Nanobody substitutions at a helix and loop surface of SconC

The binder covered a surface of SconC, a protein from Alveolata, where helices met stretches of loop. Hydrophobic side chains made up much of this patch, alongside several glutamates and glutamines.

Target sequence: MPRNMVEDSGTDEEIPLPNVKTAILSKVIDYCRYHKDTPPEEIQKPLKSTNLVECGVSEWDNEYVNIEQEVLFELILAANYLDIKSLLDLTCAKVASMIKGKNTEEIRKQPRTELPEVLRPFLEFRV

Starting nanobody sequence: QVQLVETGGGLVQAGGSLRLSCAASGNTFSLYTMGWYRQAPGKQRELVAAINFIGIRYYADSVQGRFTISRDNAKNAVYLQMNSLTPEDTAVYFCNAIRSFDPRRRDAPSYWGQGTQVTVSS

Structure prediction before any mutation:
Amino acid sequence: MPRNMVEDSGTDEEIPLPNVKTAILSKVIDYCRYHKDTPPEEIQKPLKSTNLVECGVSEWDNEYVNIEQEVLFELILAANYLDIKSLLDLTCAKVASMIKGKNTEEIRKQPRTELPEVLRPFLEFRV
Amino acid sequence: QVQLVETGGGLVQAGGSLRLSCAASGNTFSLYTMGWYRQAPGKQRELVAAINFIGIRYYADSVQGRFTISRDNAKNAVYLQMNSLTPEDTAVYFCNAIRSFDPRRRDAPSYWGQGTQVTVSS
Repeated sequence: MPRNMVEDSGTDEEIPLPNVKTAILSKVIDYCRYHKDTPPEEIQKPLKSTNLVECGVSEWDNEYVNIEQEVLFELILAANYLDIKSLLDLTCAKVASMIKGKNTEEIRKQPRTELPEVLRPFLEFRV
Repeated sequence: QVQLVETGGGLVQAGGSLRLSCAASGNTFSLYTMGWYRQAPGKQRELVAAINFIGIRYYADSVQGRFTISRDNAKNAVYLQMNSLTPEDTAVYFCNAIRSFDPRRRDAPSYWGQGTQVTVSS
């Protein structure tokens, strides 16, 4: 039973599977499995409240993003890389809820080079 | 991992200006909060300025109005424009990247450059 597809010496270094991304991918799979039979709900744009449930986010989705900021950032990256729009919208809405209105005008006037492109959906939620 | 390299330090007379630059490696630079800290001899390293990944800026009271932090995600760079310098600004300045919305989270993963010396003479 060997999985020795056997490789030359370059195999280990050509497969960048960081452990953090493995854990994040598992969390993305949980999201996709839940929403396979339960379509995600549309989220209000802009958010009317810092409480995402009041903006159309299900309780399951709200708890799903009730996580440490570092994990949230990794989810944003993963959602963008895997092209999962509903997850990207949810995570960006969470970011918008966390900064509730502070510096909104200043952020809107920021040069595009100062805002990550992956966070463009955030702009639709905070205004 | 993120590697950070600072440039732009040097000797300047009081009232002068300097612009520090920090070049970062890594494709996820844009999701870091970038900051400048400084450490004068015999003192603890202190936060000077930070700019988080959505563009909110933080400044120490002692530099407010004189220093401006900015970032360019396309170039993986962060900058500190320092105007109206005084001898009290003399320190080693360090670039910092932290994976947190709040630059002051001590327990969040962070990365540091080797530092660049800024010396302000009277």

Every structure was a model, and every verdict on binding came from a computed assessment of the interface rather than a measurement. Positions were numbered sequentially along each chain, without an antibody numbering scheme. Each variant was made from the running best, initially the starting design, and compared with it.

The sequence containing F to R at position 53, in CDR2, was predicted to bind the target more loosely. The binder's F53 had rested against target F73 and L119, and the arginine variant could not be placed reliably. A charge was probably a poor match for these hydrophobic neighbours, which offered nothing to replace its surrounding water. The starting design was kept.

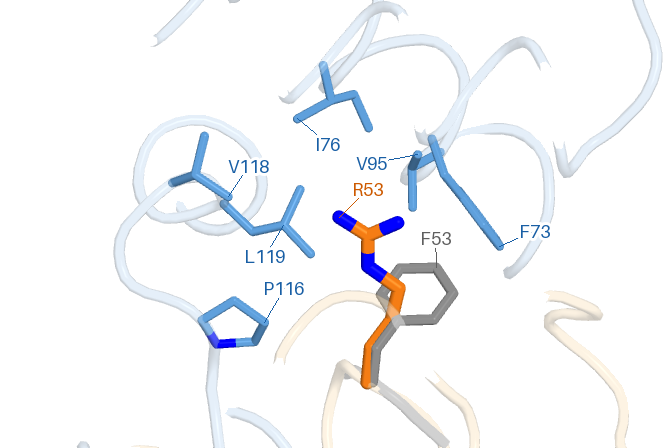
F to R at position 53, laid onto the earlier pose near target F73 and L119, with the old side chain gray, the new one orange and target residues blue. Throughout, dashed lines are the polar contacts of just the one model drawn; a bond that most other predictions lack is treated as absent in the text.

The next variant combined R to G at position 57, in CDR2, with F to W at position 101 and D to A at position 102, in CDR3. Its predicted binding was worse than that of the running best. The binder's R57 had formed a hydrogen bond to target Q110 and a salt bridge with E114. Its F101 had lain against target I99 and made a backbone hydrogen bond to Q69, which binder D102 only grazed. No dependable model of the new complex emerged. Losing the arginine or crowding in a tryptophan could each have been responsible, and the variant was dropped.

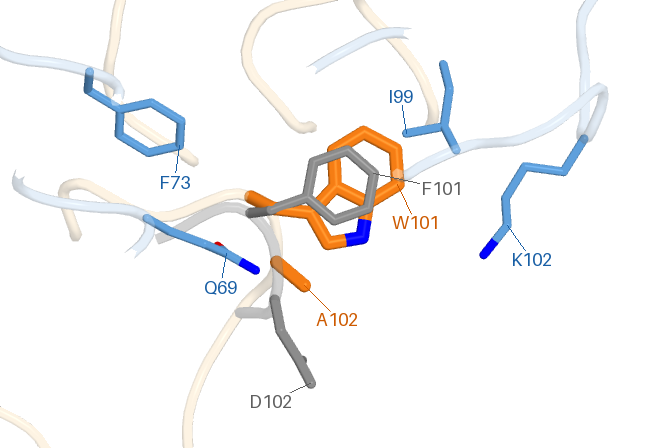
F to W at position 101 and D to A at position 102, laid onto the earlier pose near target Q69, F73 and I99.

With F to M at position 53, I to V at position 54 and F to I at position 101, affinity was estimated to be higher than that of the running best. The binder's M53 retained the contacts with target F73 and L119, while V54 kept target I99 and L115 and added F122. Binder I101 preserved the backbone hydrogen bond and lay against target Q69, M98 and I99. In CDR1, binder L31 also reached target F73. Slimmer hydrophobic side chains may have let the loops settle more snugly, though this variant could not apportion the credit. It became the running best.

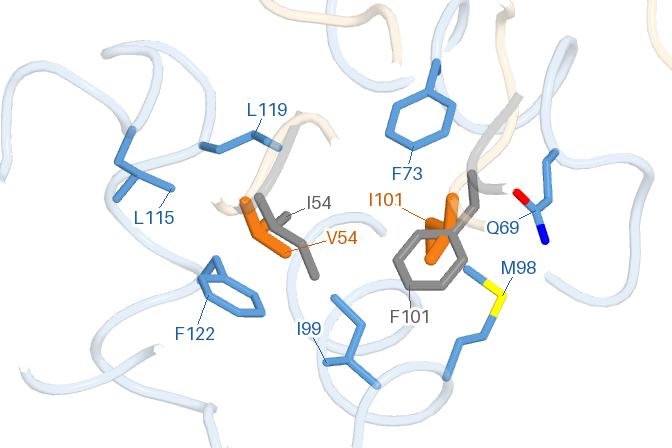
I to V at position 54 and F to I at position 101, with target Q69, M98, I99, L115 and F122.

The mutant carrying S to G at position 30, in CDR1, and R to D at position 105, in CDR3, was expected to bind more avidly than the running best. The binder's S30 had leaned on target P116, which the glycine only brushed. Binder R105 had formed a salt bridge with target E68, whereas the aspartate made just a glancing contact with Q69. Since both positions gave up interactions, the contacts did not explain the gain. Both substitutions were carried forward.

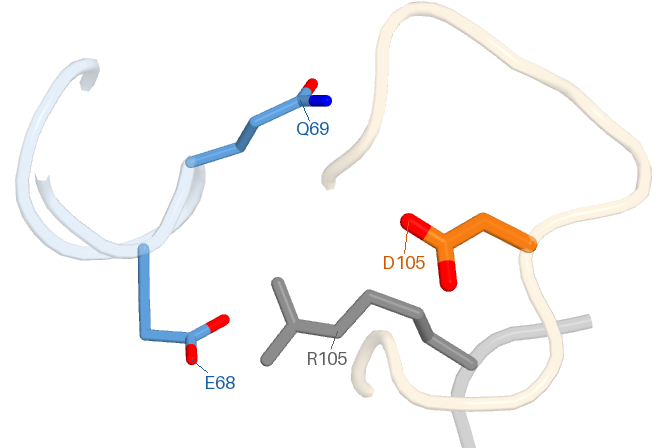
R to D at position 105, with target E68 and Q69.

The sequence containing S to N at position 100, in CDR3, bound far more loosely in the prediction. The binder's S100 had made a hydrogen bond to target Q69, and with asparagine the placement of the binder became uncertain. Asparagine can also form hydrogen bonds, but its larger amide may not have fitted where the small hydroxyl did. Serine stayed.

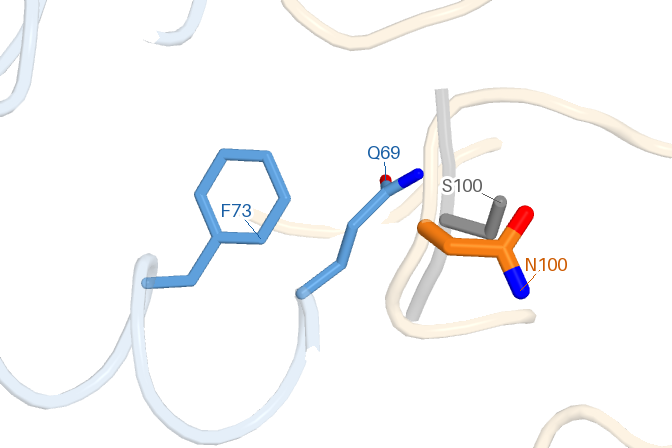
S to N at position 100, laid onto the earlier pose near target Q69 and F73.

After M to Q at position 53, I to E at position 56 and R to H at position 99, modelled binding was far worse than that of the running best. The binder's Q53 still met target F73 but lost L119. Binder E56 lay against target K102, leaving the isoleucine's former partners, I99 and I107. In CDR3, binder H99 kept target E70 but lost the arginine's contact with F73 and its salt bridge with E74. Binder T28 and L31 also parted from target L77 and V118, respectively. The loss of both hydrophobic contact and a charge pair plausibly explained the result, and none of the substitutions was kept.

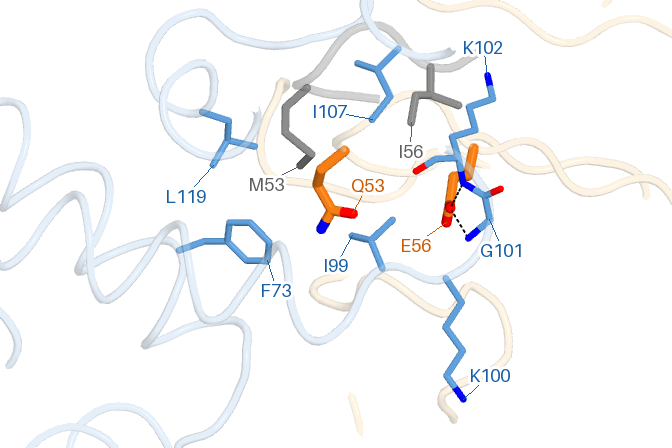
M to Q at position 53 and I to E at position 56, with target F73, I99, K102, I107 and L119.

For G to Q at position 30 together with D to N at position 105, estimated affinity was lower than that of the running best. The binder's Q30 made fuller contact with target P116, N105 had no lasting partner, and I56 picked up target N103. These contacts gave no clear reason for the decline, and the pair was discarded.

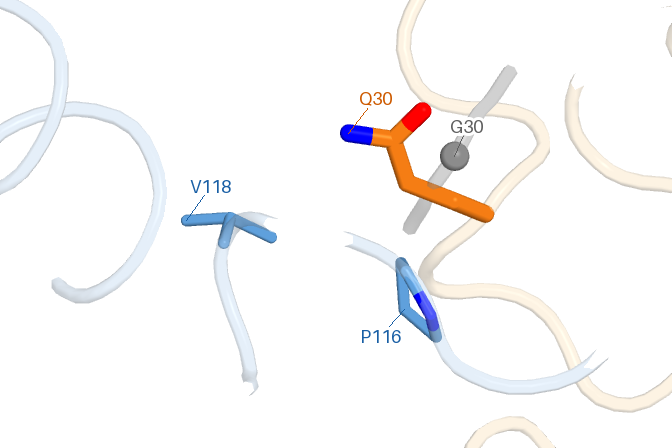
G to Q at position 30, with target P116 and V118.

The mutant with R to S at position 99 was expected to bind far less avidly than the running best. The binder's arginine had stretched along target E70 and F73 and paired with E74. Serine only skimmed target Q69 and E70, and binder L31 lost target F73 as well. This single substitution suggested that both the length and the charge of arginine suited the acidic helix, so it was retained.

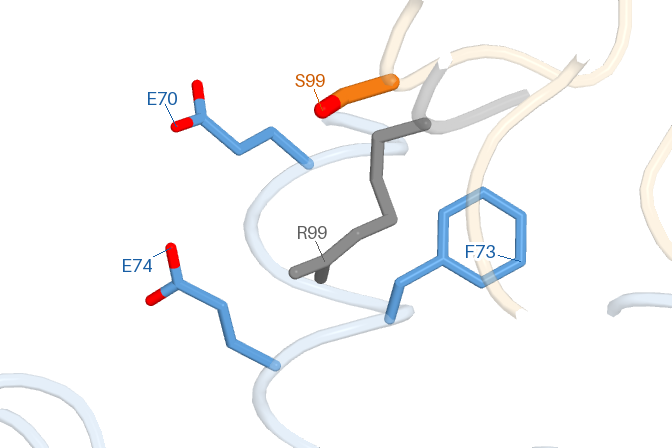
R to S at position 99, with target E70, F73 and E74.

The sequence containing M to T at position 53 and P to E at position 109, in CDR3, was predicted to bind far more loosely. The binder's M53 had touched target F73 and L119, and its P109 had touched target E70. The variant had no well-defined position on the target. Threonine may have been too short and polar, or the new glutamate may have been repelled by target E70. Neither was adopted.

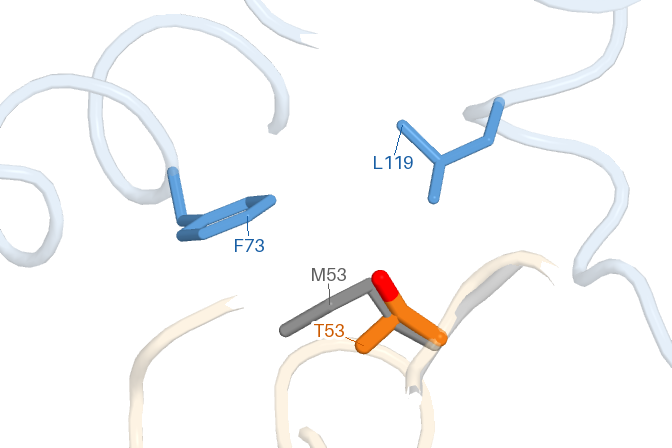
M to T at position 53, laid onto the earlier pose near target F73 and L119.

Following V to I at position 54, I to F at position 56 and I to F at position 101, computed binding was far worse than that of the running best. The three original binder side chains had all contacted target I99, and between them they also covered F73, M98, I107, L115 and F122. The new complex could not be modelled with assurance. Enlarging all three around the same target residue could have overcrowded the interface, and the running best stood.

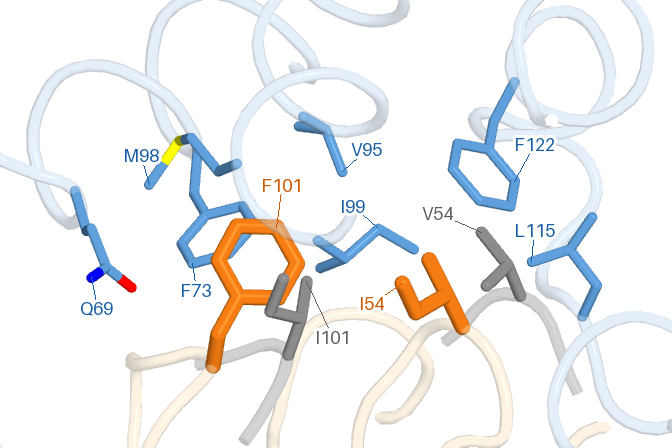
V to I at position 54 and I to F at position 101, with target F73, M98, I99, L115 and F122.

The variant with P to R at position 109 had a higher estimated affinity than the running best. The binder's proline had sat against target E70, while the arginine held no persistent contact. Elsewhere, binder I56 gained target N103 and R57 regained its hydrogen bond to target Q110. The benefit was therefore probably indirect, perhaps from a freer CDR3 or from longer-range attraction to the target's glutamates. This became the running best.

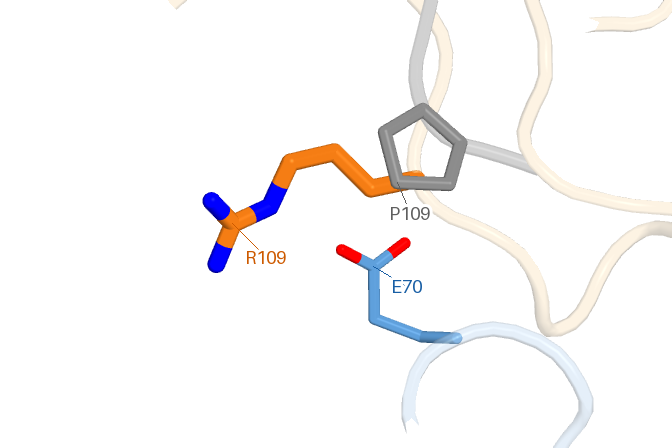
P to R at position 109, with target E70.

The mutant with I to F at position 101 alone was expected to bind far less avidly than the running best. The binder's F101 kept the backbone hydrogen bond to target Q69 and the contact with M98. It added contacts with target Q69, F73 and V95 but lost I99. Branched isoleucine apparently fitted here better than a ring, which hinted that it had contributed to the earlier gain when it was introduced. Isoleucine stayed.

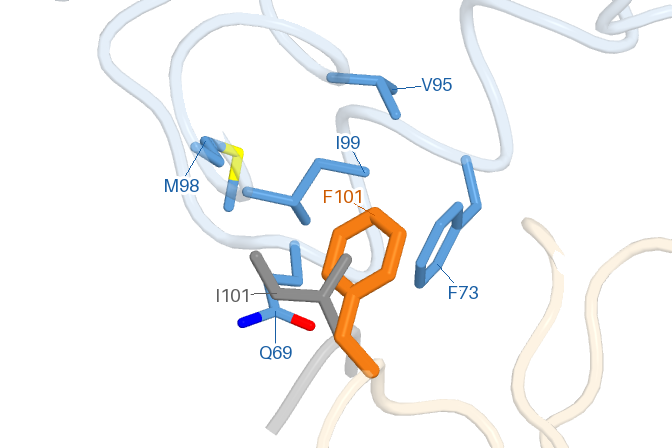
I to F at position 101, with target Q69, F73, V95, M98 and I99.

The sequence containing G to M at position 30 was predicted to bind more loosely. The binder's M30 rested on target P116, and I101 gained target F73. In the binder's framework, however, R71 lost its backbone hydrogen bond to target E114, and N73 no longer pressed against that residue. The added bulk may have nudged the framework away from this target loop. Glycine was kept.

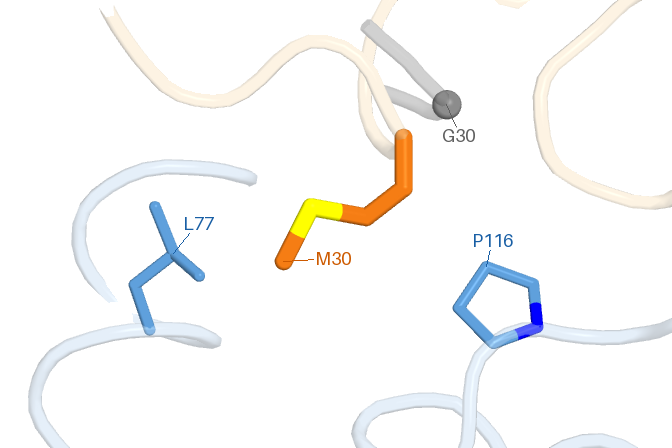
G to M at position 30, with target L77 and P116.

After G to L at position 30 and L to F at position 31, predicted binding was worse than that of the running best. The binder's L30 contacted target P116 and V118. Binder F31 kept target F73, L77 and L119 but exchanged V118 for I76. Meanwhile binder T28 lost target L77, and I56 lost target N103. A bulkier CDR1 seemed to gain local contact at its neighbours' expense, and the variant was set aside.

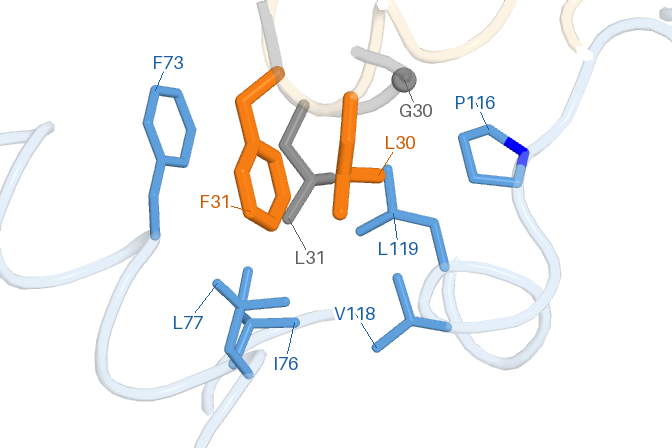
G to L at position 30 and L to F at position 31, with target F73, I76, L77, P116, V118 and L119.

With I to D at position 51, I to F at position 56 and R to Y at position 99, estimated affinity was far lower than that of the running best. The binder's I51 had been at the edge of target E114, I56 had lain against target I99 and N103, and R99 had paired with target E74. No trustworthy arrangement of the complex was found. Tyrosine could not supply that salt bridge, and aspartate brought a like charge near target E114, but the individual effects remained unresolved. The variant was dropped.

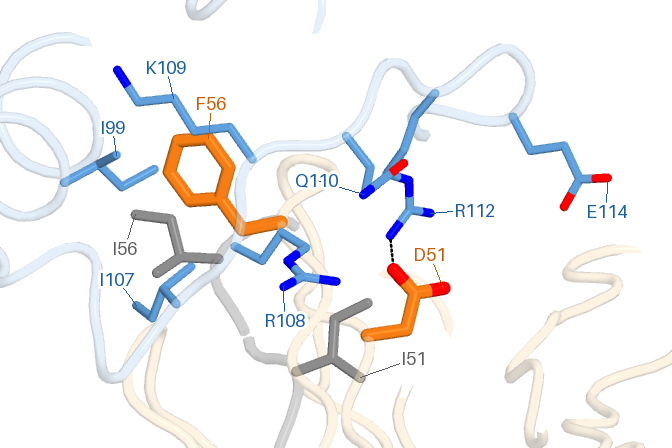
I to D at position 51 and I to F at position 56, with target I99, I107, Q110 and E114.

The best design overall was the variant that introduced R109, and it also carried G30, M53, V54, I101 and D105. It was predicted to bind far better than the starting design, with moderate confidence in its modelled interface.

Final nanobody sequence: QVQLVETGGGLVQAGGSLRLSCAASGNTFGLYTMGWYRQAPGKQRELVAAINMVGIRYYADSVQGRFTISRDNAKNAVYLQMNSLTPEDTAVYFCNAIRSIDPRDRDARSYWGQGTQVTVSS

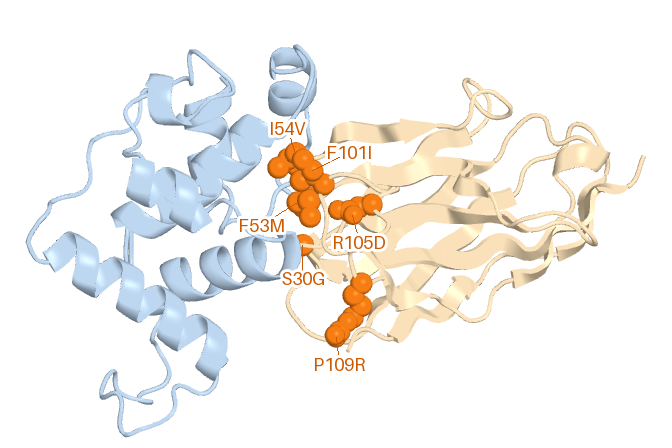
The final complex, with the target pale blue, the binder pale orange and side chains that differ from the start as orange spheres.

Overall, the predictions favored hydrophobic side chains of moderate size across the middle of this surface. Binder L31 and M53 covered target F73 and L119, with L31 also reaching L77 and V118, while binder V54, I56 and I101 gathered around target I99. Around this core, the predictions favored arginine at binder position 99 for target E74 and serine at position 100 for target Q69. Binder R57, R71 and N73 held the target's Q110 to E114 stretch, although none was tested alone. Glycine at binder position 30 and arginine at 109 were preferred despite making little direct contact. The models argued against a ring at position 101, arginine at 53, and bulk at 30 or 100. Evidence against polar residues at 53 and phenylalanine at 56 came only from combined substitutions.